Interviewer: The target is a bacterial transcriptional regulator, or possibly one domain of it, and the binder is a nanobody, numbered sequentially along its chain.

Target: MTERADVVTLTYLVYDSSLESEVMEFLSDFEIRHFTQWLDILGKGGHSEPRLNSHTWPGTNHVVAILADKATEDHLYTLVAHVRKKTPGVGIKAFTVPVLRHS

Starting nanobody: EVQLVESGGGLVQAGGSLRLSCAASGSISNSISLRWYRQAPGKQRELVASIMNSGVIVYVDSVKGRFTISRDNAENTLYLQMNSLKPEDTAVYYCWDRTKENPPVVYWGQGTQVTVSS

Predicted starting complex, target first:
């Protein structure tokens, strides 16, 4: 296989569970149908409130992992930028890793 | 059913501008997303720009910084402002609406020709 034609990356989108509907609508609208999702993950970040699902620090994060081409990766980062601008203080983050091999 | 009618296409010199309009027969405030696609001669139809009801806007790389998608919900109209036009922007431009019907339905316009001369 040619490296240029099949290059993909794996992007993790970590977001406050309150954003679930907006994230799922975005994925559906761009026909991103293949992803792995973890629900109700606990986490603590830098400047957003902790997500520990407790009386003091309620709430959780969700994670989606998406193996995708460059165009789809760019769409995901556009979503992150949009959410950060629209609702400052609500946690959303993306990071991307190179993929050496996939099935 | 929603009917979409594009207008504002035409012949323009390279470097010029055009503003495309897409008038919808029904309310676009309930659309999941609104898009512009284009199809150049001998090529497949491609996404140009998308605006979601949430406000997320996406552009194909070749038009970023030159084209601006916008909507006016009160007038049920989608717009595409095209600046710094290039000969490679020559295509038929189509309006596209994905509604919140159950199940969601996609409607296409008939298209408007944009021709950019060098």
């Amino acid at each position: 296989m040619t490296e240029r034609a099949d290059v993909v990356t794996l992007t993790y989108l970590v977001y406050d569970s309150s954003l679930e509907s907006e994230v799922m609508e975005f994925l559906s609208d761009f026909e991103i149908r293949h992803f792995t999702q973890w629900l109700d993950i606990l986490g603590k970040g830098g400047h957003s409130e902790p997500r520990l699902n407790s009386h003091t620090w309620p709430g959780t994060n969700h994670v989606v992992a998406i193996l995708a081409d460059k165009a789809t990766e760019d769409h995901l980062y556009t979503l992150v930028a949009h959410v950060r601008k629209k609702t400052p203080g609500v946690g959303i983050k993306a990071f991307t890793v190179p993929v050496l091999r996939h099935s | 059913e929603v009917q979409l009618v594009e207008s504002g296409g035409g012949l323009v010199q390279a470097g010029g501008s055009l503003r495309l309009s897409c008038a919808a027969s029904g309310s676009i405030s309930n659309s999941i997303s609104l898009r512009w696609y284009r199809q150049a001669p001998g090529k497949q139809r491609e996404l140009v720009a998308s605006i979601m009801n949430s406000g997320v806007i996406v552009y194909v790389d070749s038009v970023k910084g030159r084209f601006t998608i916008s909507r006016d919900n009160a007038e049920n109209t989608l717009y595409l402002q095209m600046n710094s036009l290039k000969p490679e922007d020559t295509a038929v431009y189509y309006c596209w609406d994905r509604t919140k019907e159950n199940p969601p339905v996609v409607y296409w316009g008939q298209g408007t020709q944009v021709t950019v001369s060098s």

What is the site like?

Designer: It is mostly helical. The target offers acidic E22, E25 and D29, aromatic F26 and F30, and a second stretch including H75, T78, L79, H82 and K86. All structures and outcomes here are computed predictions, untested by experiment.

Interviewer: Nanobody V56, in CDR2, rests against target F26 and H82. Would V56S make the binder better?

Designer: Probably not; it looks far worse, with no reliable pose. Serine is small and polar, likely a poor partner for those rings.

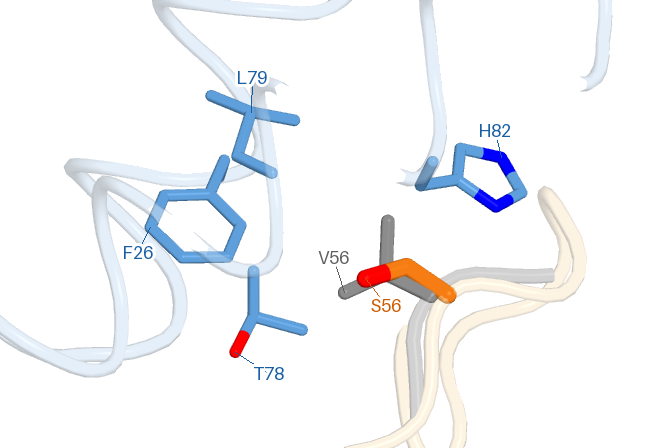
V56S overlaid on the earlier pose by target F26 and H82, with old side chains gray, new ones orange and target residues blue. In every panel, a dashed line is a polar contact in that particular model; the text follows the consensus of the predictions, so the two can differ.

Interviewer: In CDR2, G55 grazes target H82 and I57 grazes T78. How would binding shift with G55D/I57L?

Designer: It would likely weaken sharply, and no clear pose emerges. The loop may need glycine's flexibility, but either substitution could be responsible.

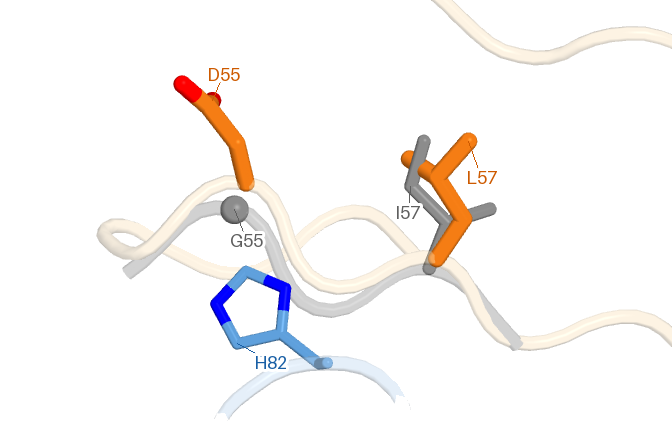
G55D/I57L overlaid on the earlier pose, near target H82.

Interviewer: Back to V56, against target F26 and H82. Would swapping in V56L be an upgrade?

Designer: Yes, a predicted upgrade, and it becomes the working design. Leucine keeps both contacts and adds target T78 and L79. Its longer reach probably fills this largely nonpolar patch better.

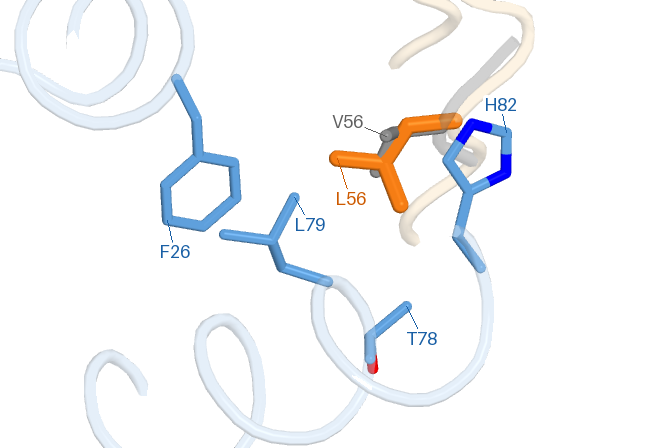
V56L with target F26, T78, L79 and H82.

Interviewer: L56 now occupies that patch, while the backbone of nanobody S54 hydrogen-bonds to target H82 and K86. Does S54G/L56V leave binding intact?

Designer: No, predicted binding suffers badly, with no dependable pose. Valine gives up leucine's reach, and glycine may loosen the loop.

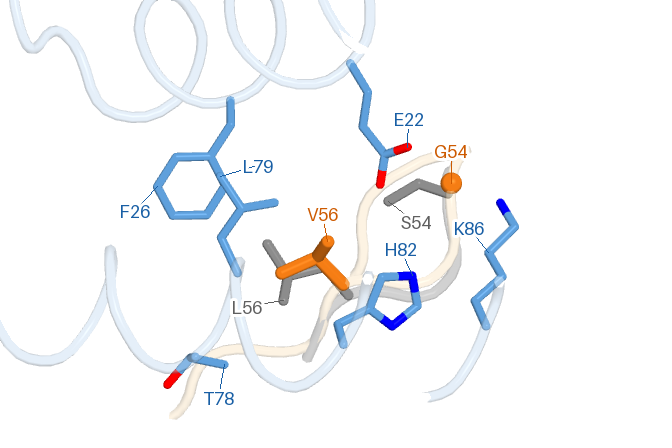
S54G/L56V with target F26, L79, H82 and K86.

Interviewer: R35, in CDR1, forms a salt bridge with target D29, bonds to its backbone and touches F30. S54 has its backbone bonds. Is binding better after R35K/S54E?

Designer: It's predicted to be much worse, without a settled pose. Lysine keeps the charge but offers fewer hydrogen-bonding options, and glutamate may be repelled by target E22 and E25. Their effects can't be separated.

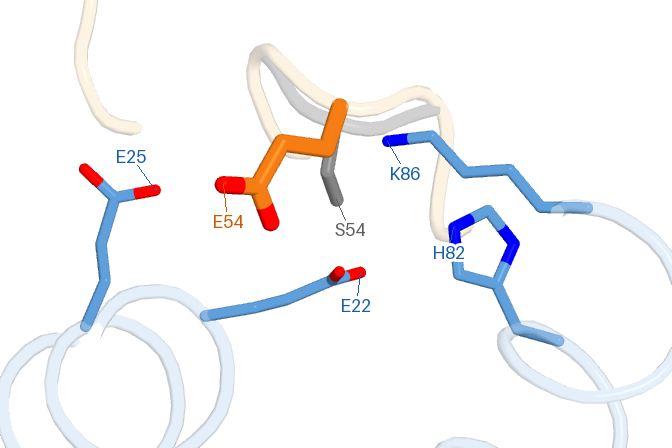
S54E overlaid on the earlier pose, among target E22, E25, H82 and K86.

Interviewer: G55 only brushes target H82. Does G55L alone cost us anything?

Designer: Yes, a large predicted loss, leaving no convincing pose. So faint a contact doesn't explain that. Perhaps leucine lacks room, or the loop needs a backbone shape that favors glycine.

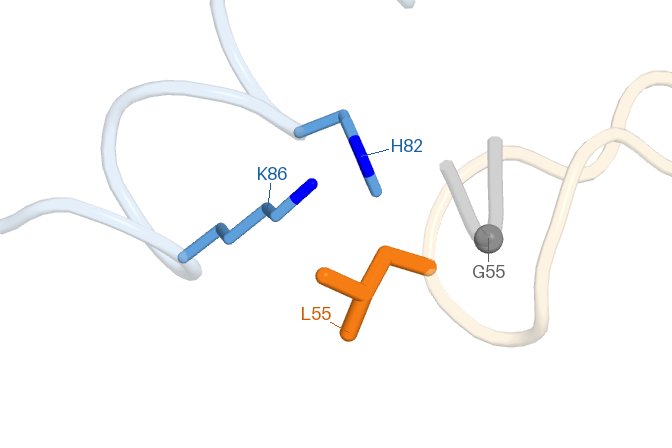
G55L overlaid on the earlier pose, beside target H82 and K86.

Interviewer: S33, in CDR1, hydrogen-bonds to target D29. Would S33D improve the binder?

Designer: Probably not; it looks far worse, and the pose becomes uncertain. It likely trades a hydrogen bond for repulsion between two negative charges.

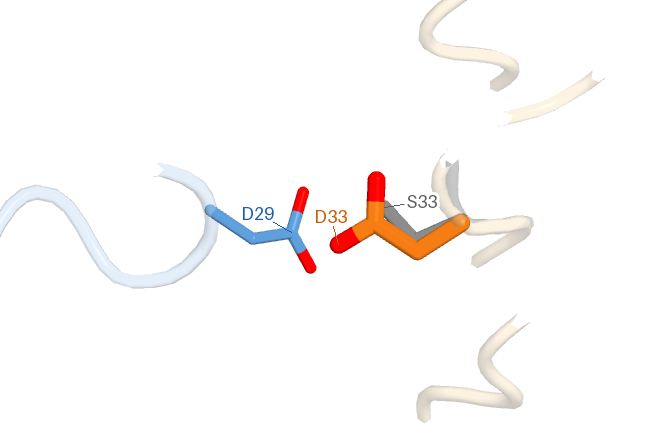
S33D overlaid on the earlier pose, beside target D29.

Interviewer: S54 bonds to target H82 and K86, and V58, also in CDR2, lies against F30, H75 and T78. How would binding shift with S54T/V58Y?

Designer: It would probably strengthen, and this mutant becomes the working design. T54 keeps the backbone bonds and adds contact with target E22, plausibly through its extra methyl. Y58 rests only on H75, and nanobody N53 gains a hydrogen bond to target E25. Neither substitution can take sole credit.

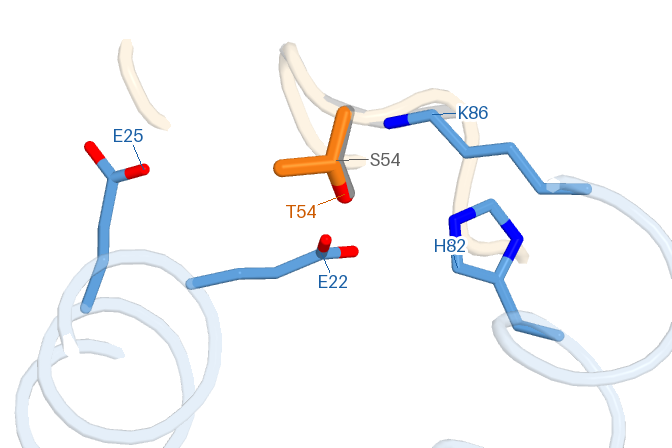
S54T with target E22, E25, H82 and K86.

Interviewer: S33 bonds to target D29. R98, in CDR3, lies against D29, bonds to its backbone and forms salt bridges with it and E31. Would S33D/R98F be an upgrade?

Designer: No, a steep predicted downgrade, with no trustworthy pose. Phenylalanine can't form salt bridges, but S33D was already damaging alone, so R98F's share is unclear.

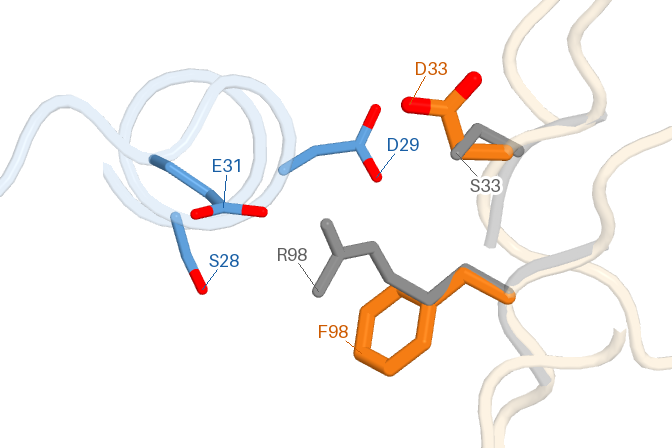
S33D/R98F overlaid on the earlier pose, near target D29 and E31.

Interviewer: N53 bonds to target E25, while T54 touches E22 and bonds to H82 and K86. Does N53S/T54K leave binding intact?

Designer: No, it's predicted to impair binding greatly. S53 still bonds to E25, but K54 keeps only the K86 bond, and nanobody L56 loses target T78. The long lysine may shift the loop, though both substitutions could contribute.

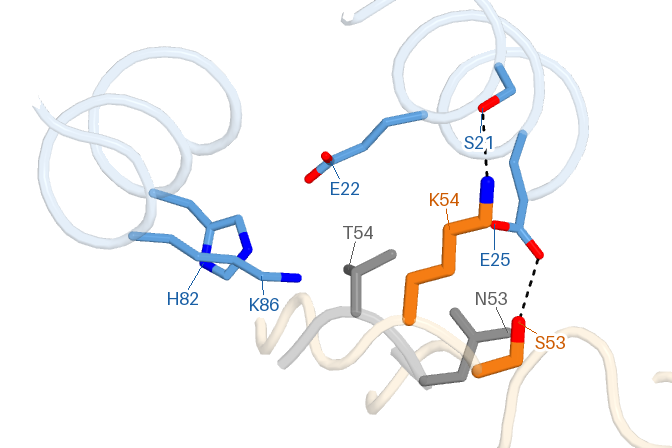
N53S/T54K with target E22, E25, H82 and K86.

Interviewer: Starting again from N53 and T54 with those contacts, is binding better after N53K/T54A?

Designer: It looks far worse, with no clear placement. Lysine might seem to suit target E25, but its length may not fit, and alanine lacks threonine's hydroxyl and branching. Either could matter.

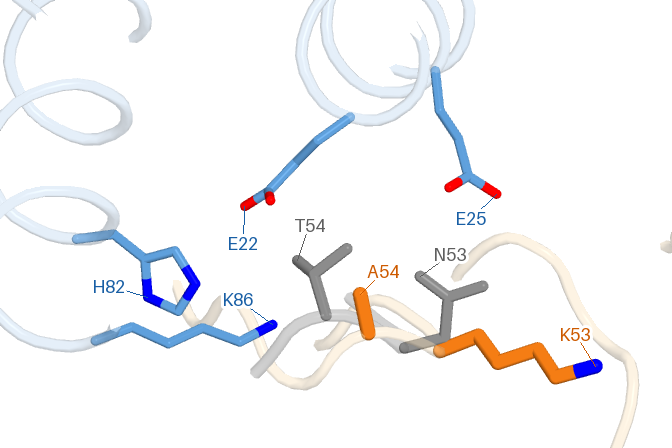
N53K/T54A with target E22, E25, H82 and K86.

Interviewer: R35 holds target D29 and touches F30. Does R35M cost us anything?

Designer: Yes, much predicted binding is lost. The nanobody adopts a different pose, with M35 against target A71 and H75. Methionine can't make the salt bridge, which suggests arginine helps set the orientation.

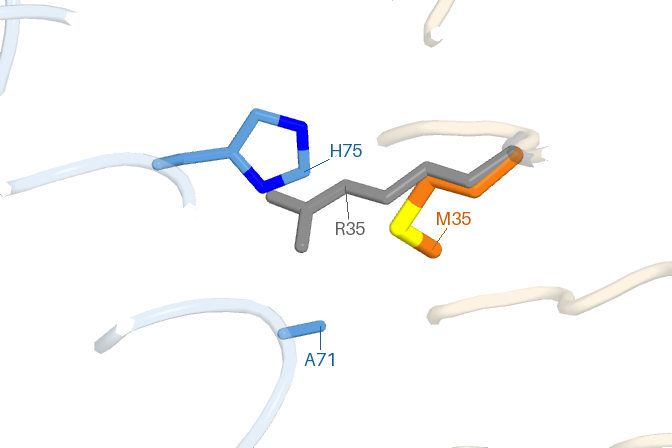
R35M by target A71 and H75, with the earlier binder overlaid on the new pose.

Interviewer: Back to S33 and its hydrogen bond to target D29. Would S33I make the binder better?

Designer: Probably not; it looks much worse and finds no reliable pose. Isoleucine removes the hydroxyl and may crowd D29. Together with S33D, that suggests this position needs a small hydrogen-bond donor.

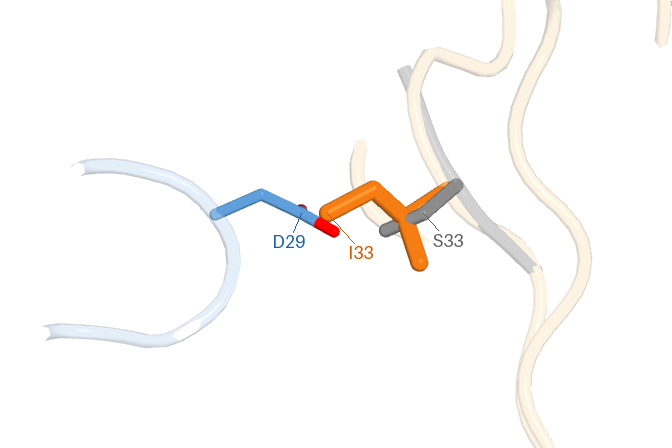
S33I overlaid on the earlier pose, beside target D29.

Interviewer: S50, in CDR2, just grazes target F30, and P104, in CDR3, makes no lasting contact. How would binding shift with S50T/P104S?

Designer: It would probably strengthen, so both join the working design. T50 now sits against F30, though nanobody M52 loses contact with target E25. Threonine's methyl meeting the ring is a plausible reason. S104 makes no lasting contact either, but could act indirectly.

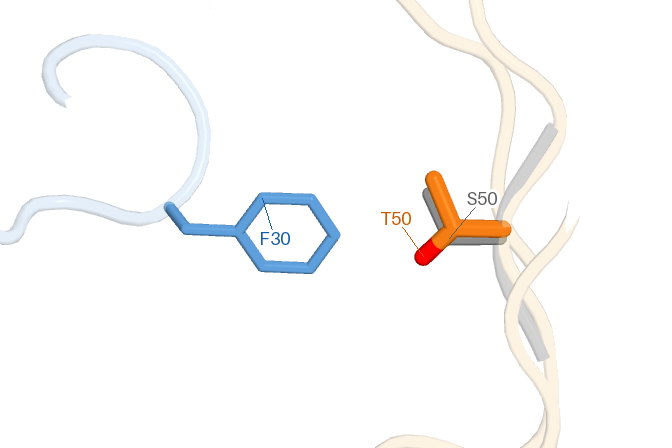
S50T with target F30.

Interviewer: I32, in CDR1, lies against target E25 and D29, and R98 pairs with D29 and E31. Would I32N/R98N be an upgrade?

Designer: No, a major predicted downgrade, without a dependable pose. Asparagine offers neither isoleucine's nonpolar surface nor arginine's charge, and either loss might explain it.

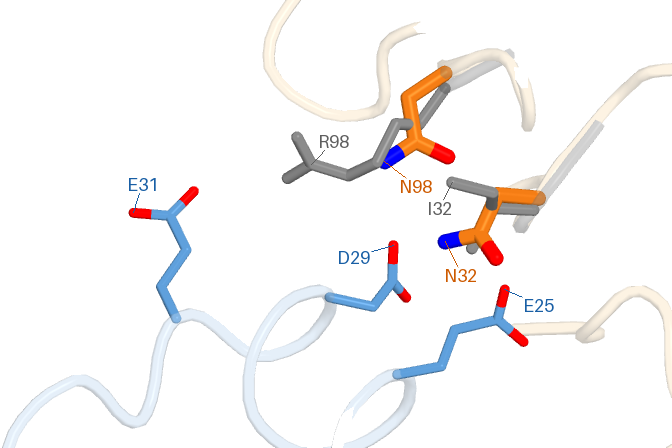
I32N/R98N overlaid on the earlier pose, near target E25, D29 and E31.

Interviewer: L56 contacts target F26, T78, L79 and H82. Does L56T leave binding intact?

Designer: No, predicted binding falls steeply and the pose is uncertain. Threonine is shaped like valine, which the starting design accommodated, so its hydroxyl is probably unwelcome here, on top of the lost reach.

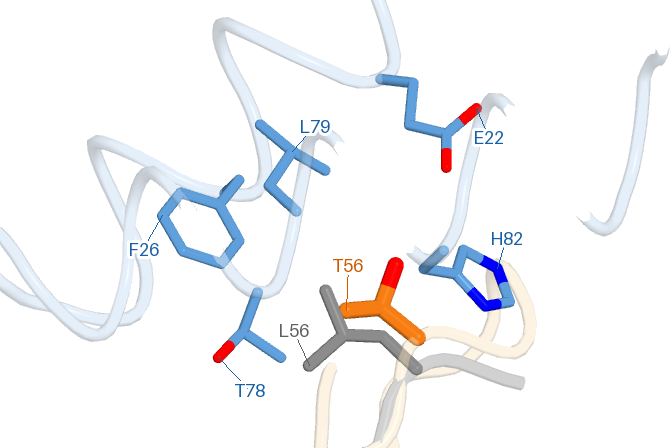
L56T with target F26, T78, L79 and H82.

Interviewer: L56 fills that same patch, and K100, in CDR3, brushes target E25. Is binding better after L56N/K100H?

Designer: It's predicted to be far worse, with no settled pose. Asparagine resembles leucine in outline but is polar, which fits the serine and threonine results. K100H may also contribute.

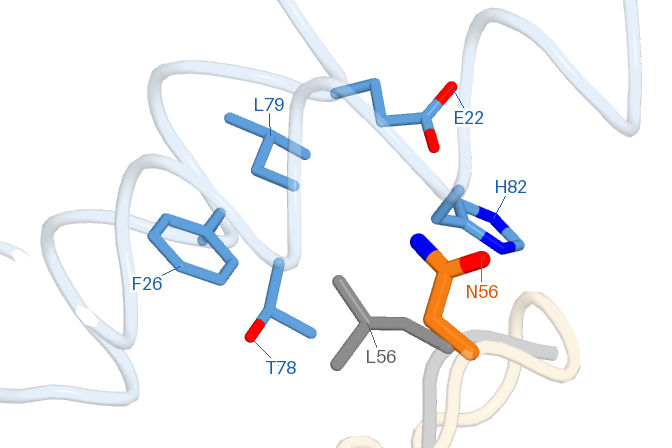
L56N overlaid on the earlier pose, among target F26, T78, L79 and H82.

Interviewer: S33 bonds to target D29, and G55 skims H82. Does S33G/G55K cost us anything?

Designer: Yes, a heavy predicted loss, with no convincing pose. It removes the hydroxyl at 33 and adds bulk at 55, and either could be enough.

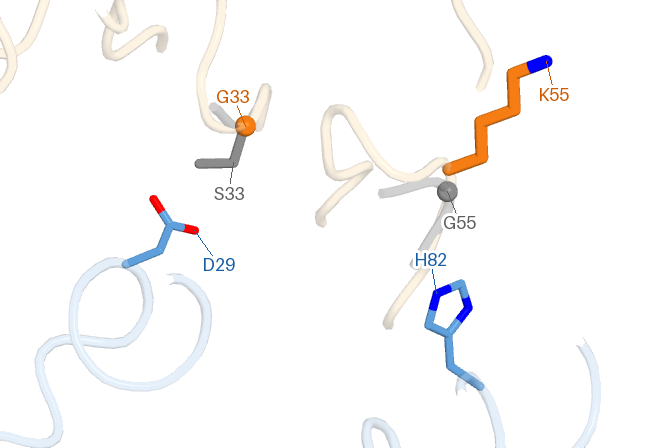
S33G/G55K overlaid on the earlier pose, near target D29 and H82.

Interviewer: Which design comes out best overall?

Designer: The one carrying S50T/S54T/L56 in place of the starting S50, S54 and V56, along with V58Y/P104S. It is predicted to bind far better than the start, with a confidently modelled interface.

Final nanobody: EVQLVESGGGLVQAGGSLRLSCAASGSISNSISLRWYRQAPGKQRELVATIMNTGLIYYVDSVKGRFTISRDNAENTLYLQMNSLKPEDTAVYYCWDRTKENPSVVYWGQGTQVTVSS

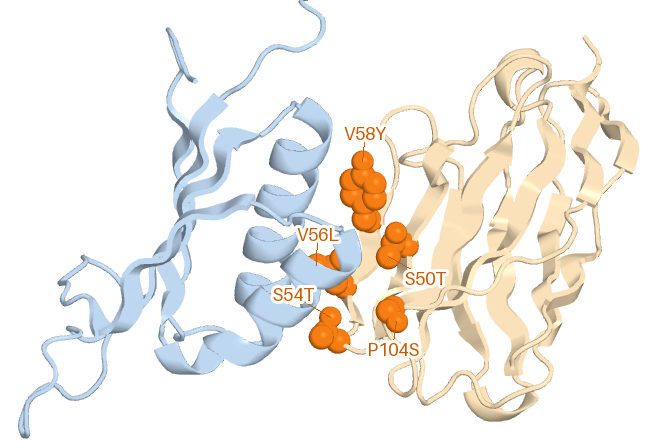
The whole final complex, target pale blue and nanobody pale orange, with side chains that differ from the start as orange spheres.

Interviewer: So what does this target want from a binder?

Designer: The predictions favor surrounding target D29 with complementary groups: a small hydroxyl at nanobody position 33, arginine at 35 and, on less direct evidence, arginine at 98, which also reaches E31. They favor leucine at 56, against target F26, T78, L79 and H82, with nonpolar I32 and M52 covering the nearby helix.

The best design also has T50 on target F30, N53 bonding to E25, T54 by E22, H82 and K86, and Y58 on H75 and T78, though these were never varied alone. The predictions argue against acidic or bulky residues at 33, losing the charge at 35, polar residues at 56, and replacing glycine at 55.